The starting design is a 68-residue helical minibinder that rests its second and third helices against the Listeria protein Lin1274.

Target sequence: MSYSQMLDKKCDIFHLAGKEKQEEGNFGINISNLPDEVEYSDTPDLKAIDCYYMKKSESIVQGEPQNILIQSWLLHFNKNIDVRRLDKVIADGYVFILQEPISPKNHHIEVEAFRKVIL

Starting binder sequence: SSVLDKVYAAIDKFKNKIKNGTATPKDYQEVIQLIPKVAKNHPEYFELLVDLHYDVEDMYEEYIKKLQ

Modelled complex:
Amino acid sequence: MSYSQMLDKKCDIFHLAGKEKQEEGNFGINISNLPDEVEYSDTPDLKAIDCYYMKKSESIVQGEPQNILIQSWLLHFNKNIDVRRLDKVIADGYVFILQEPISPKNHHIEVEAFRKVIL
Amino acid sequence: SSVLDKVYAAIDKFKNKIKNGTATPKDYQEVIQLIPKVAKNHPEYFELLVDLHYDVEDMYEEYIKKLQ
Repeated sequence: MSYSQMLDKKCDIFHLAGKEKQEEGNFGINISNLPDEVEYSDTPDLKAIDCYYMKKSESIVQGEPQNILIQSWLLHFNKNIDVRRLDKVIADGYVFILQEPISPKNHHIEVEAFRKVIL
Repeated sequence: SSVLDKVYAAIDKFKNKIKNGTATPKDYQEVIQLIPKVAKNHPEYFELLVDLHYDVEDMYEEYIKKLQ
């Protein structure tokens, strides 16, 4: 399939700890404690997954002691890859936190992601 | 752009072969292999080229079903 050839990047994917409990607990348990770096395993749940990423926008949030650049990205994955909301995705040194994945026409997966850069 | 014109021309040629009943797997491969090459060199067209890829794939799958 030529779509997979368009996914010319590799990434590692880390599920948020307790993801299954969070999905069951979408009835309100502990969502406010997400996401913290200690909430992810040191090893990826999915390794060397084909992907593509593109920056959509960015803005500077003034803060103390330093400004933060918040970037919005769009990630692409093959159909059937187990990506989840709030997954951490590492590709080419970039660290992404995923929003809700969508599967347009059931052909592939797109997911909006945020990247925080401390300036 | 001239590169997108090239992609659309290739797709139109393939559509004509489907309409005439003469499309072959080789014809399909020629179109489908062009799309990733353009996407690699023109990331600004990535989303469009994903859509075009699935349009071509869908029309070929329909064509093959009609032949059976």

All structures and effects on binding described here are computed predictions, with none measured in a laboratory.

On binder helix 2, Ile35, Pro36 and Ala39 gather around target Met6, and Pro36 also meets target Ser2 and Gln5. On binder helix 3, Phe46 lies against target Met6, Tyr52 and His76, Glu47 against target Met54, and Val50 against target Tyr3 and Met6. Binder His53 hydrogen-bonds to target Ser2, while binder Tyr54 reaches target Tyr3, His107 and His108. Each round applies substitutions to the running best binder, initially this one.

Round 1: What do E47N and E57R do on helix 3?

Prediction: They make little difference, and the running best stays. Binder Asn47 trades packing against target Met54 for a hydrogen bond to target His76, while Arg57 only grazes target His107. The gains and losses may cancel.

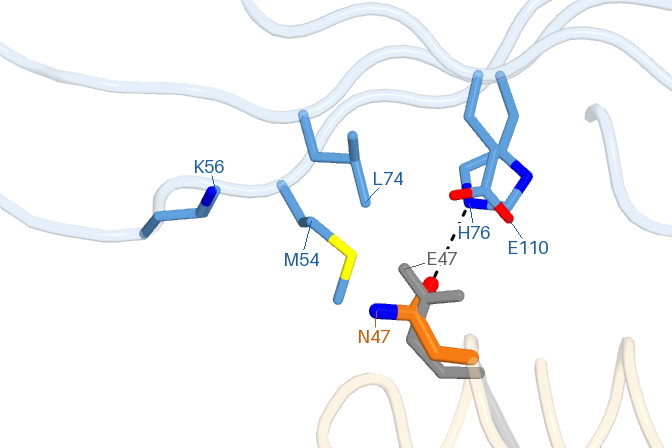
E47N is shown near target Met54 and His76, with the old side chain gray, the new one orange and target residues blue. In every panel, a dashed line is a polar contact in that particular model; the discussion ignores those that don't recur across predictions.

Round 2: How does the binder fare with F46S and V50Q?

Prediction: It underperforms badly in silico, with no reliable placement on the target. Both substitutions put polar groups where hydrophobic side chains cover target Met6 and nearby aromatic rings, probably stripping the center of the interface.

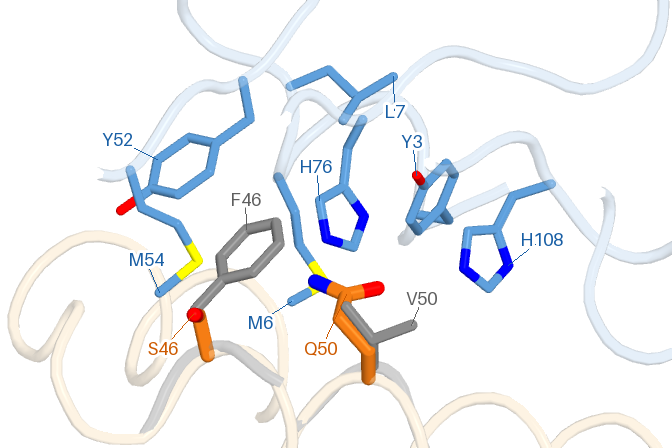
V50Q and F46S are overlaid on the earlier pose beside target Tyr3, Met6 and Tyr52.

Round 3: What follows from P36F, E47A and D58Y?

Prediction: The set is expected to hurt. Phenylalanine may crowd the spot Pro36 occupies beside target Ser2, Gln5 and Met6, and alanine offers target Met54 less surface, but the modelled arrangement is too uncertain to tell.

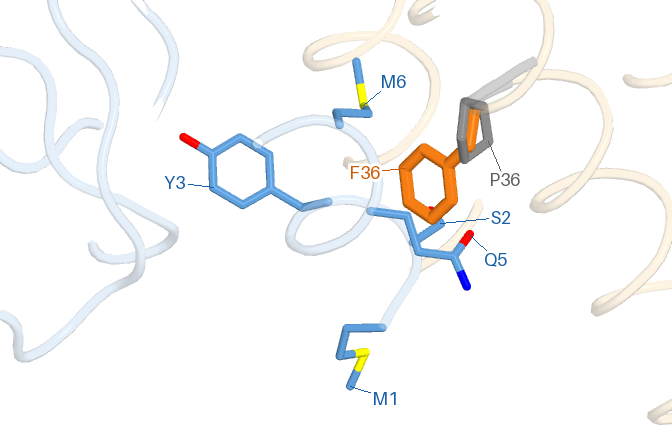
P36F is superimposed on the earlier pose near target Ser2, Gln5 and Met6.

Round 4: How do I32Q and E47P compare with the running best?

Prediction: The pair underperforms in silico. In the running best, Ile32 brushes target Ser2 and Glu47 leans on target Met54. The variant has no dependable pose, so contacts cannot explain the decline.

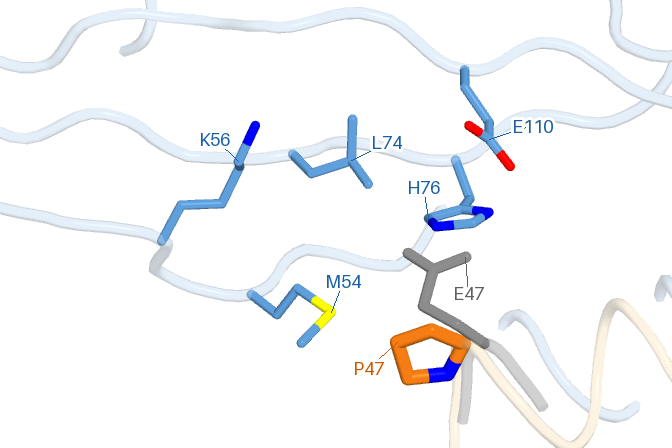
E47P appears beside target Met54 and His76.

Round 5: What happens with K37T, E47P and H53V?

Prediction: This variant outperforms in silico and becomes the running best. Binder Pro47 keeps the contact with target Met54, and Val53 stays against target Tyr3 while giving up histidine's hydrogen bond to target Ser2. Position 37 makes no lasting contact before or after. Binder Tyr54 exchanges target Tyr3 and His108 for Lys105 and loses its hydrogen bond to target His107, which now bonds to binder Glu57. No single substitution can take the credit, but proline is evidently tolerated at 47.

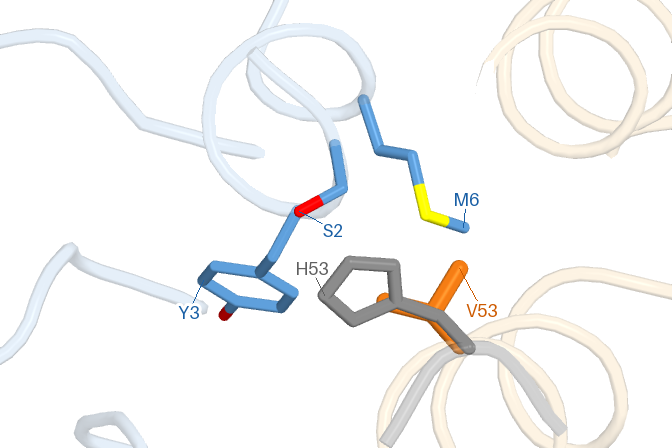
H53V is shown with target Ser2, Tyr3 and Met6.

Round 6: What is the effect of Q29D, P36I and Y54F?

Prediction: Computed binding is about level, so none is kept. Binder Phe54 reaches target Tyr3, His107 and His108, but Ile36 holds only target Gln5, and Asp29 loses a faint touch on target Met1. Binder Ala39 and Val53 also let go of target Met6 and Tyr3, respectively, perhaps offsetting the new ring contacts.

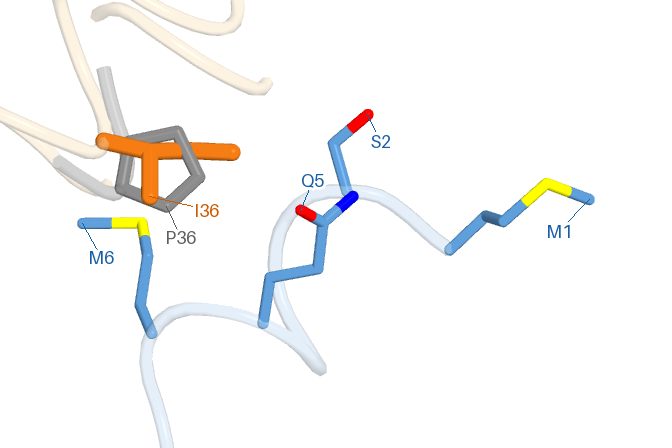
P36I appears near target Ser2, Gln5 and Met6.

Round 7: Where do A39V, Y54Q and E57P leave the design?

Prediction: They are expected to hurt greatly, and no trustworthy pose emerges. The binder loses both the ring and the hydrogen-bonding side chain that meet target His107, and proline this deep into helix 3 may distort it.

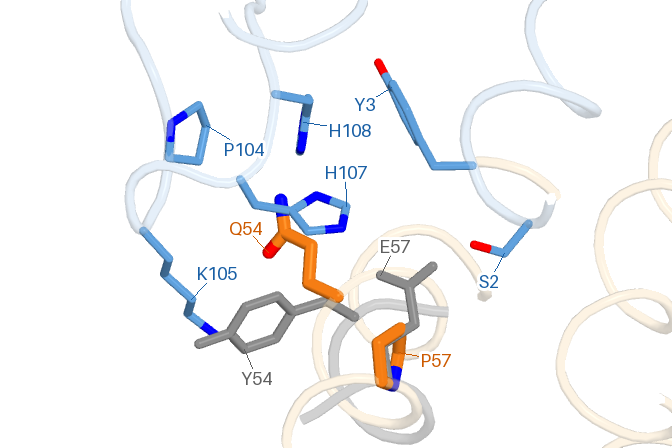
E57P and Y54Q are laid onto the earlier pose near target Lys105, His107 and His108.

Round 8: What comes of I32V, Q33I and P36E on helix 2?

Prediction: The variant underperforms by a wide margin in silico. Its placement is uncertain, but charged glutamate may suit Pro36's niche by target Met6 poorly, and valine shortens the side chain resting on target Ser2.

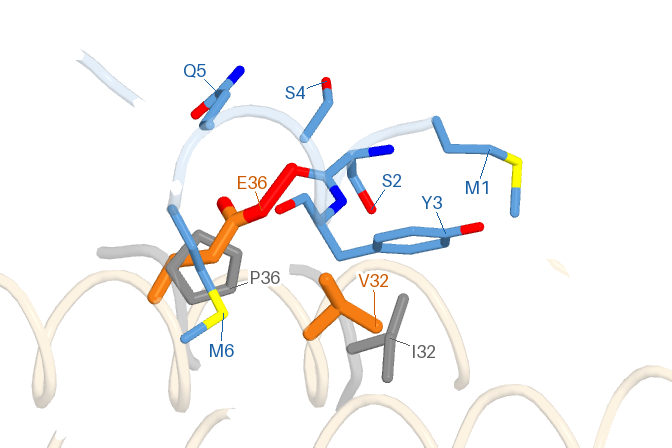
P36E and I32V are drawn with target Ser2, Gln5 and Met6.

Round 9: How does the design respond to Q29F and V53Y?

Prediction: Modelled binding suffers severely, leaving the pose unresolved. Binder Gln29 hardly reaches target Met1, whereas Val53 sits directly against target Tyr3, so crowding by tyrosine at 53 is a plausible cause.

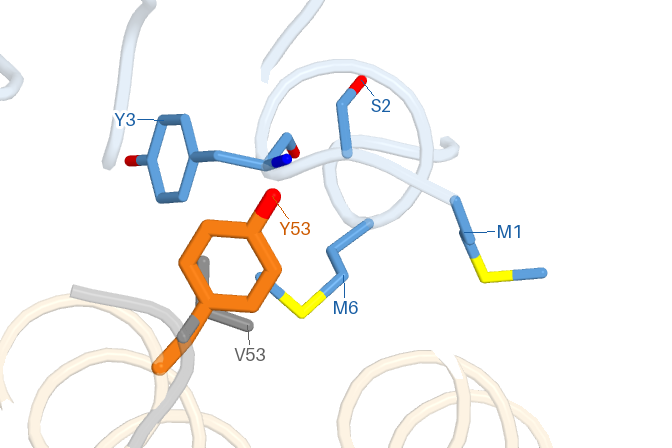
V53Y is shown beside target Ser2, Tyr3 and Met6.

Round 10: What about A39Y, F46Y and L49F?

Prediction: Together they are expected to hurt a great deal. All three enlarge side chains bordering target Met6 and may overfill the space around it, though there is no credible pose to confirm this.

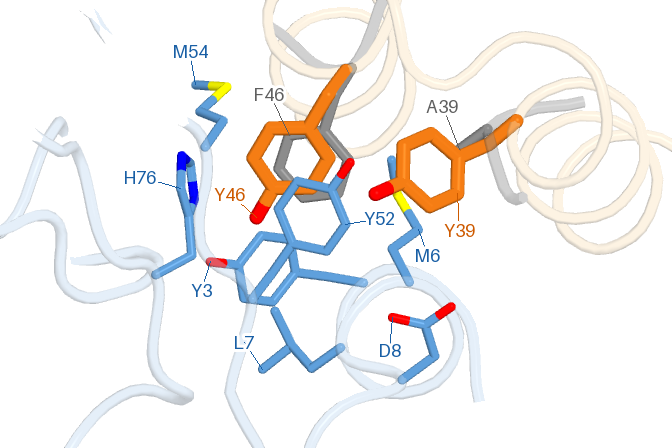
F46Y and A39Y are overlaid on the earlier pose near target Met6, Tyr52 and His76.

Round 11: What do I32Y, P43S and F46W bring?

Prediction: The design underperforms heavily in silico and cannot be placed reliably. In the running best, Phe46 fits among target Met6, Tyr52, Met54 and His76, where tryptophan may be too large. The changes at 32, by target Ser2, and 43, near target Tyr52, could also contribute.

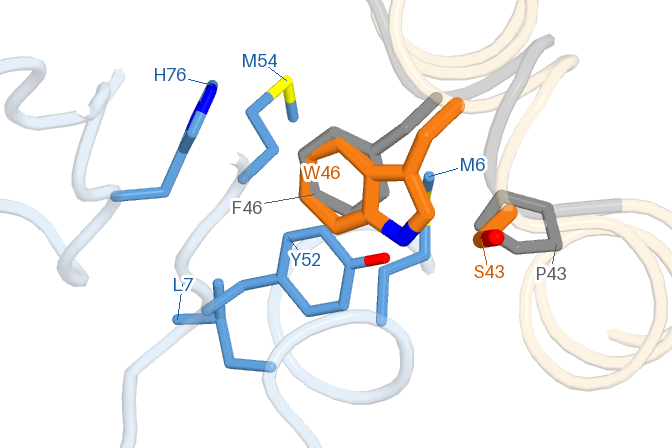
F46W and P43S appear with target Met6, Tyr52, Met54 and His76.

Round 12: How do I32Q and A39S fare on helix 2?

Prediction: They are expected to help, and both join the running best. Binder Gln32 keeps isoleucine's packing against target Ser2 and adds hydrogen bonds involving that serine's side chain and backbone. Binder Ser39, still small, stays against target Met6. The new bonds are a likely source of the gain, although I32Q is not tested alone and belongs to an underperforming pair in round 4.

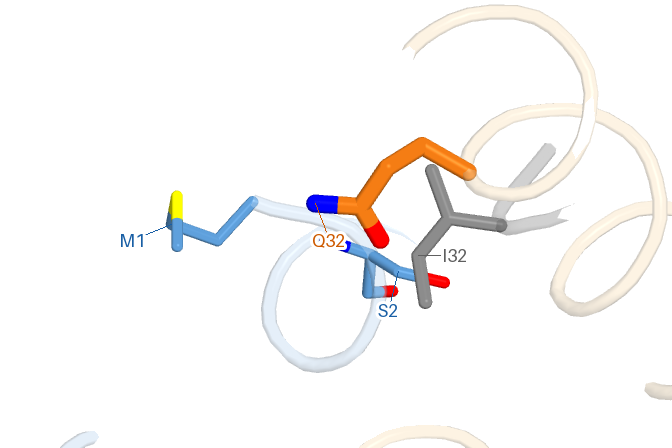
I32Q is shown next to target Met1 and Ser2.

Round 13: What results from I35N, P47L and L49Y?

Prediction: In silico, the variant falls far behind, with no settled pose. Leucine replaces the proline resting on target Met54. Binder Ile35 and Leu49 only skim target Met6, so replacing them may instead disturb the binder's own packing.

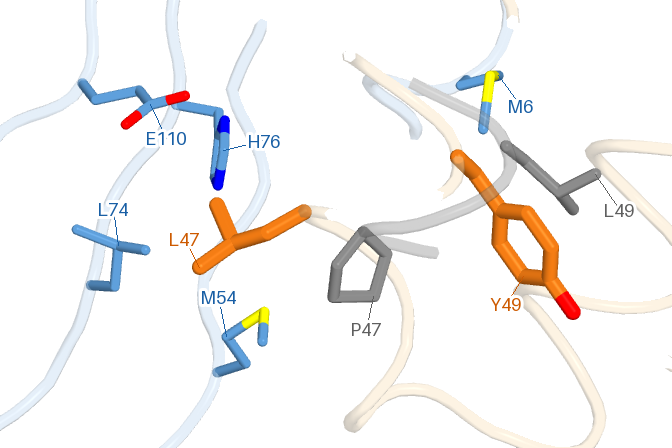
P47L and L49Y are drawn near target Met6 and Met54.

Round 14: What changes with V53M and E57H?

Prediction: The pair is expected to hurt considerably. Binder Met53 keeps valine's contacts with target Ser2, Tyr3 and Met6 and adds target Met1. Binder His57 also meets target Met1, but glutamate's hydrogen bond to target His107 disappears, as does the contact of binder Tyr54 with target Lys105. These losses may matter, yet the contacts do not readily explain so large a drop.

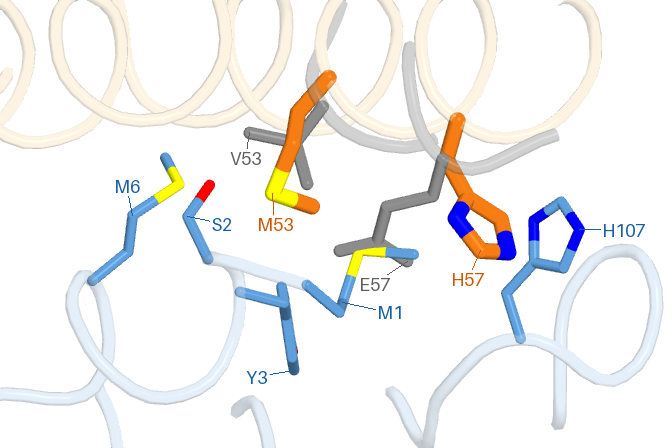
V53M and E57H appear with target Met1, Tyr3 and His107.

Round 15: How does helix 3 take V50P, V53F and Y54H?

Prediction: The variant underperforms drastically in silico, and its position is undetermined. Both replaced valines lie against target Tyr3. Proline may kink the helix there and phenylalanine may crowd it, while histidine offers target Lys105 and His107 a smaller ring.

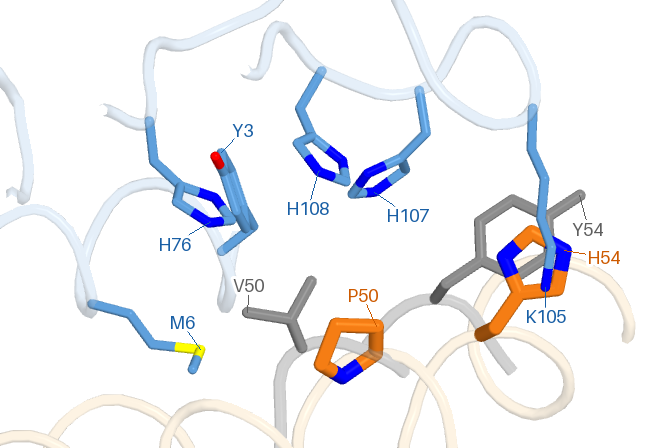
V50P and Y54H are superimposed on the earlier pose near target Tyr3, Lys105 and His107.

Round 16: What is the outcome of Y28I, Q32V and V53L?

Prediction: They are expected to hurt substantially. The side chain of binder Val32 cannot make glutamine's hydrogen bonds to target Ser2, and Leu53 keeps target Ser2 and Tyr3 but loses Met6. The bond from binder Glu57 to target His107 also goes, while position 28 stays off the interface. Lost polar anchoring is a reasonable explanation.

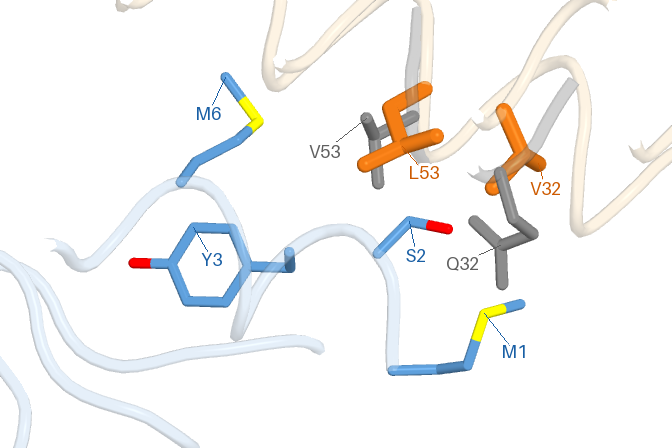
V53L and Q32V are shown beside target Ser2, Tyr3 and Met6.

Round 17: What happens with L4I, P36I and Y54F?

Prediction: The design outperforms the running best in silico and replaces it. Binder Phe54, lacking tyrosine's hydroxyl, leaves target Lys105 and nestles among target Met1, Tyr3, His107 and His108. Binder Ile36 keeps target Ser2 and Gln5 but not Met6, and position 4 on helix 1 makes no steady contact. Binder Lys40 gains a hydrogen bond to the backbone of target Gln5, Asp58 takes over from Glu57 in bonding to target His107, and Gln32 loses its backbone bond to target Ser2. P36I and Y54F bring no net gain in round 6, so their value seems to depend on the accompanying residues.

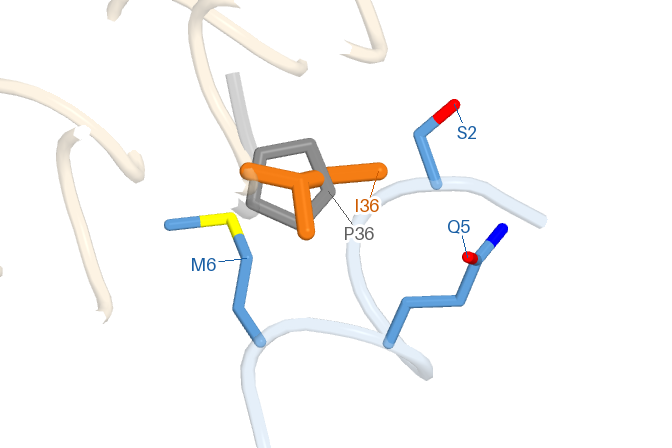
P36I is drawn with target Ser2, Gln5 and Met6.

The overall best design carries L4I, I32Q, P36I, K37T, A39S, E47P, H53V and Y54F. It far outperforms the start in silico, and its interface is predicted with confidence.

Final binder sequence: SSVIDKVYAAIDKFKNKIKNGTATPKDYQEVQQLIITVSKNHPEYFPLLVDLVFDVEDMYEEYIKKLQ

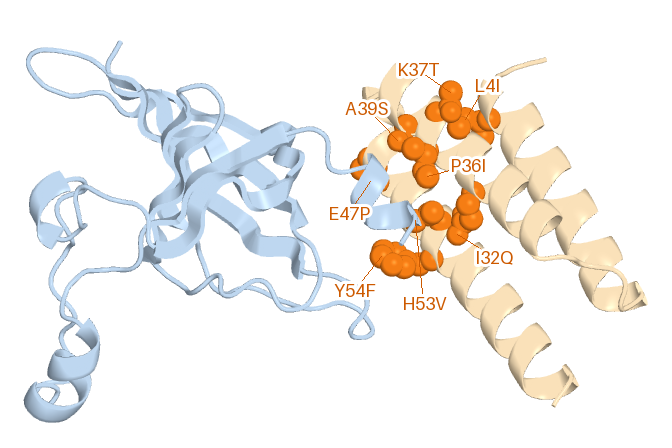
The whole final complex shows the target in pale blue and the binder in pale orange, with side chains that differ from the start as orange spheres.

Against this target, the predictions favor a hydrophobic stripe along binder helix 3: phenylalanine at 46 for target Met6, Tyr52 and His76, proline at 47 for target Met54, compact valines at 50 and 53 for target Tyr3, and an aromatic ring at 54 by target Tyr3, His107 and His108. On helix 2 they favor glutamine at 32 beside target Ser2, a modest nonpolar residue at 36, and a small one at 39 against target Met6. Binder Lys40 and Asp58 supply flanking hydrogen bonds to target Gln5 and His107.

Because the substitutions come in groups, the cautions are inferences. The predictions disfavor bulkier residues at 39, 46 and 53, polar replacements at 46, 50 and 54, valine at 32, a charge or aromatic ring at 36, and proline at 50 or 57.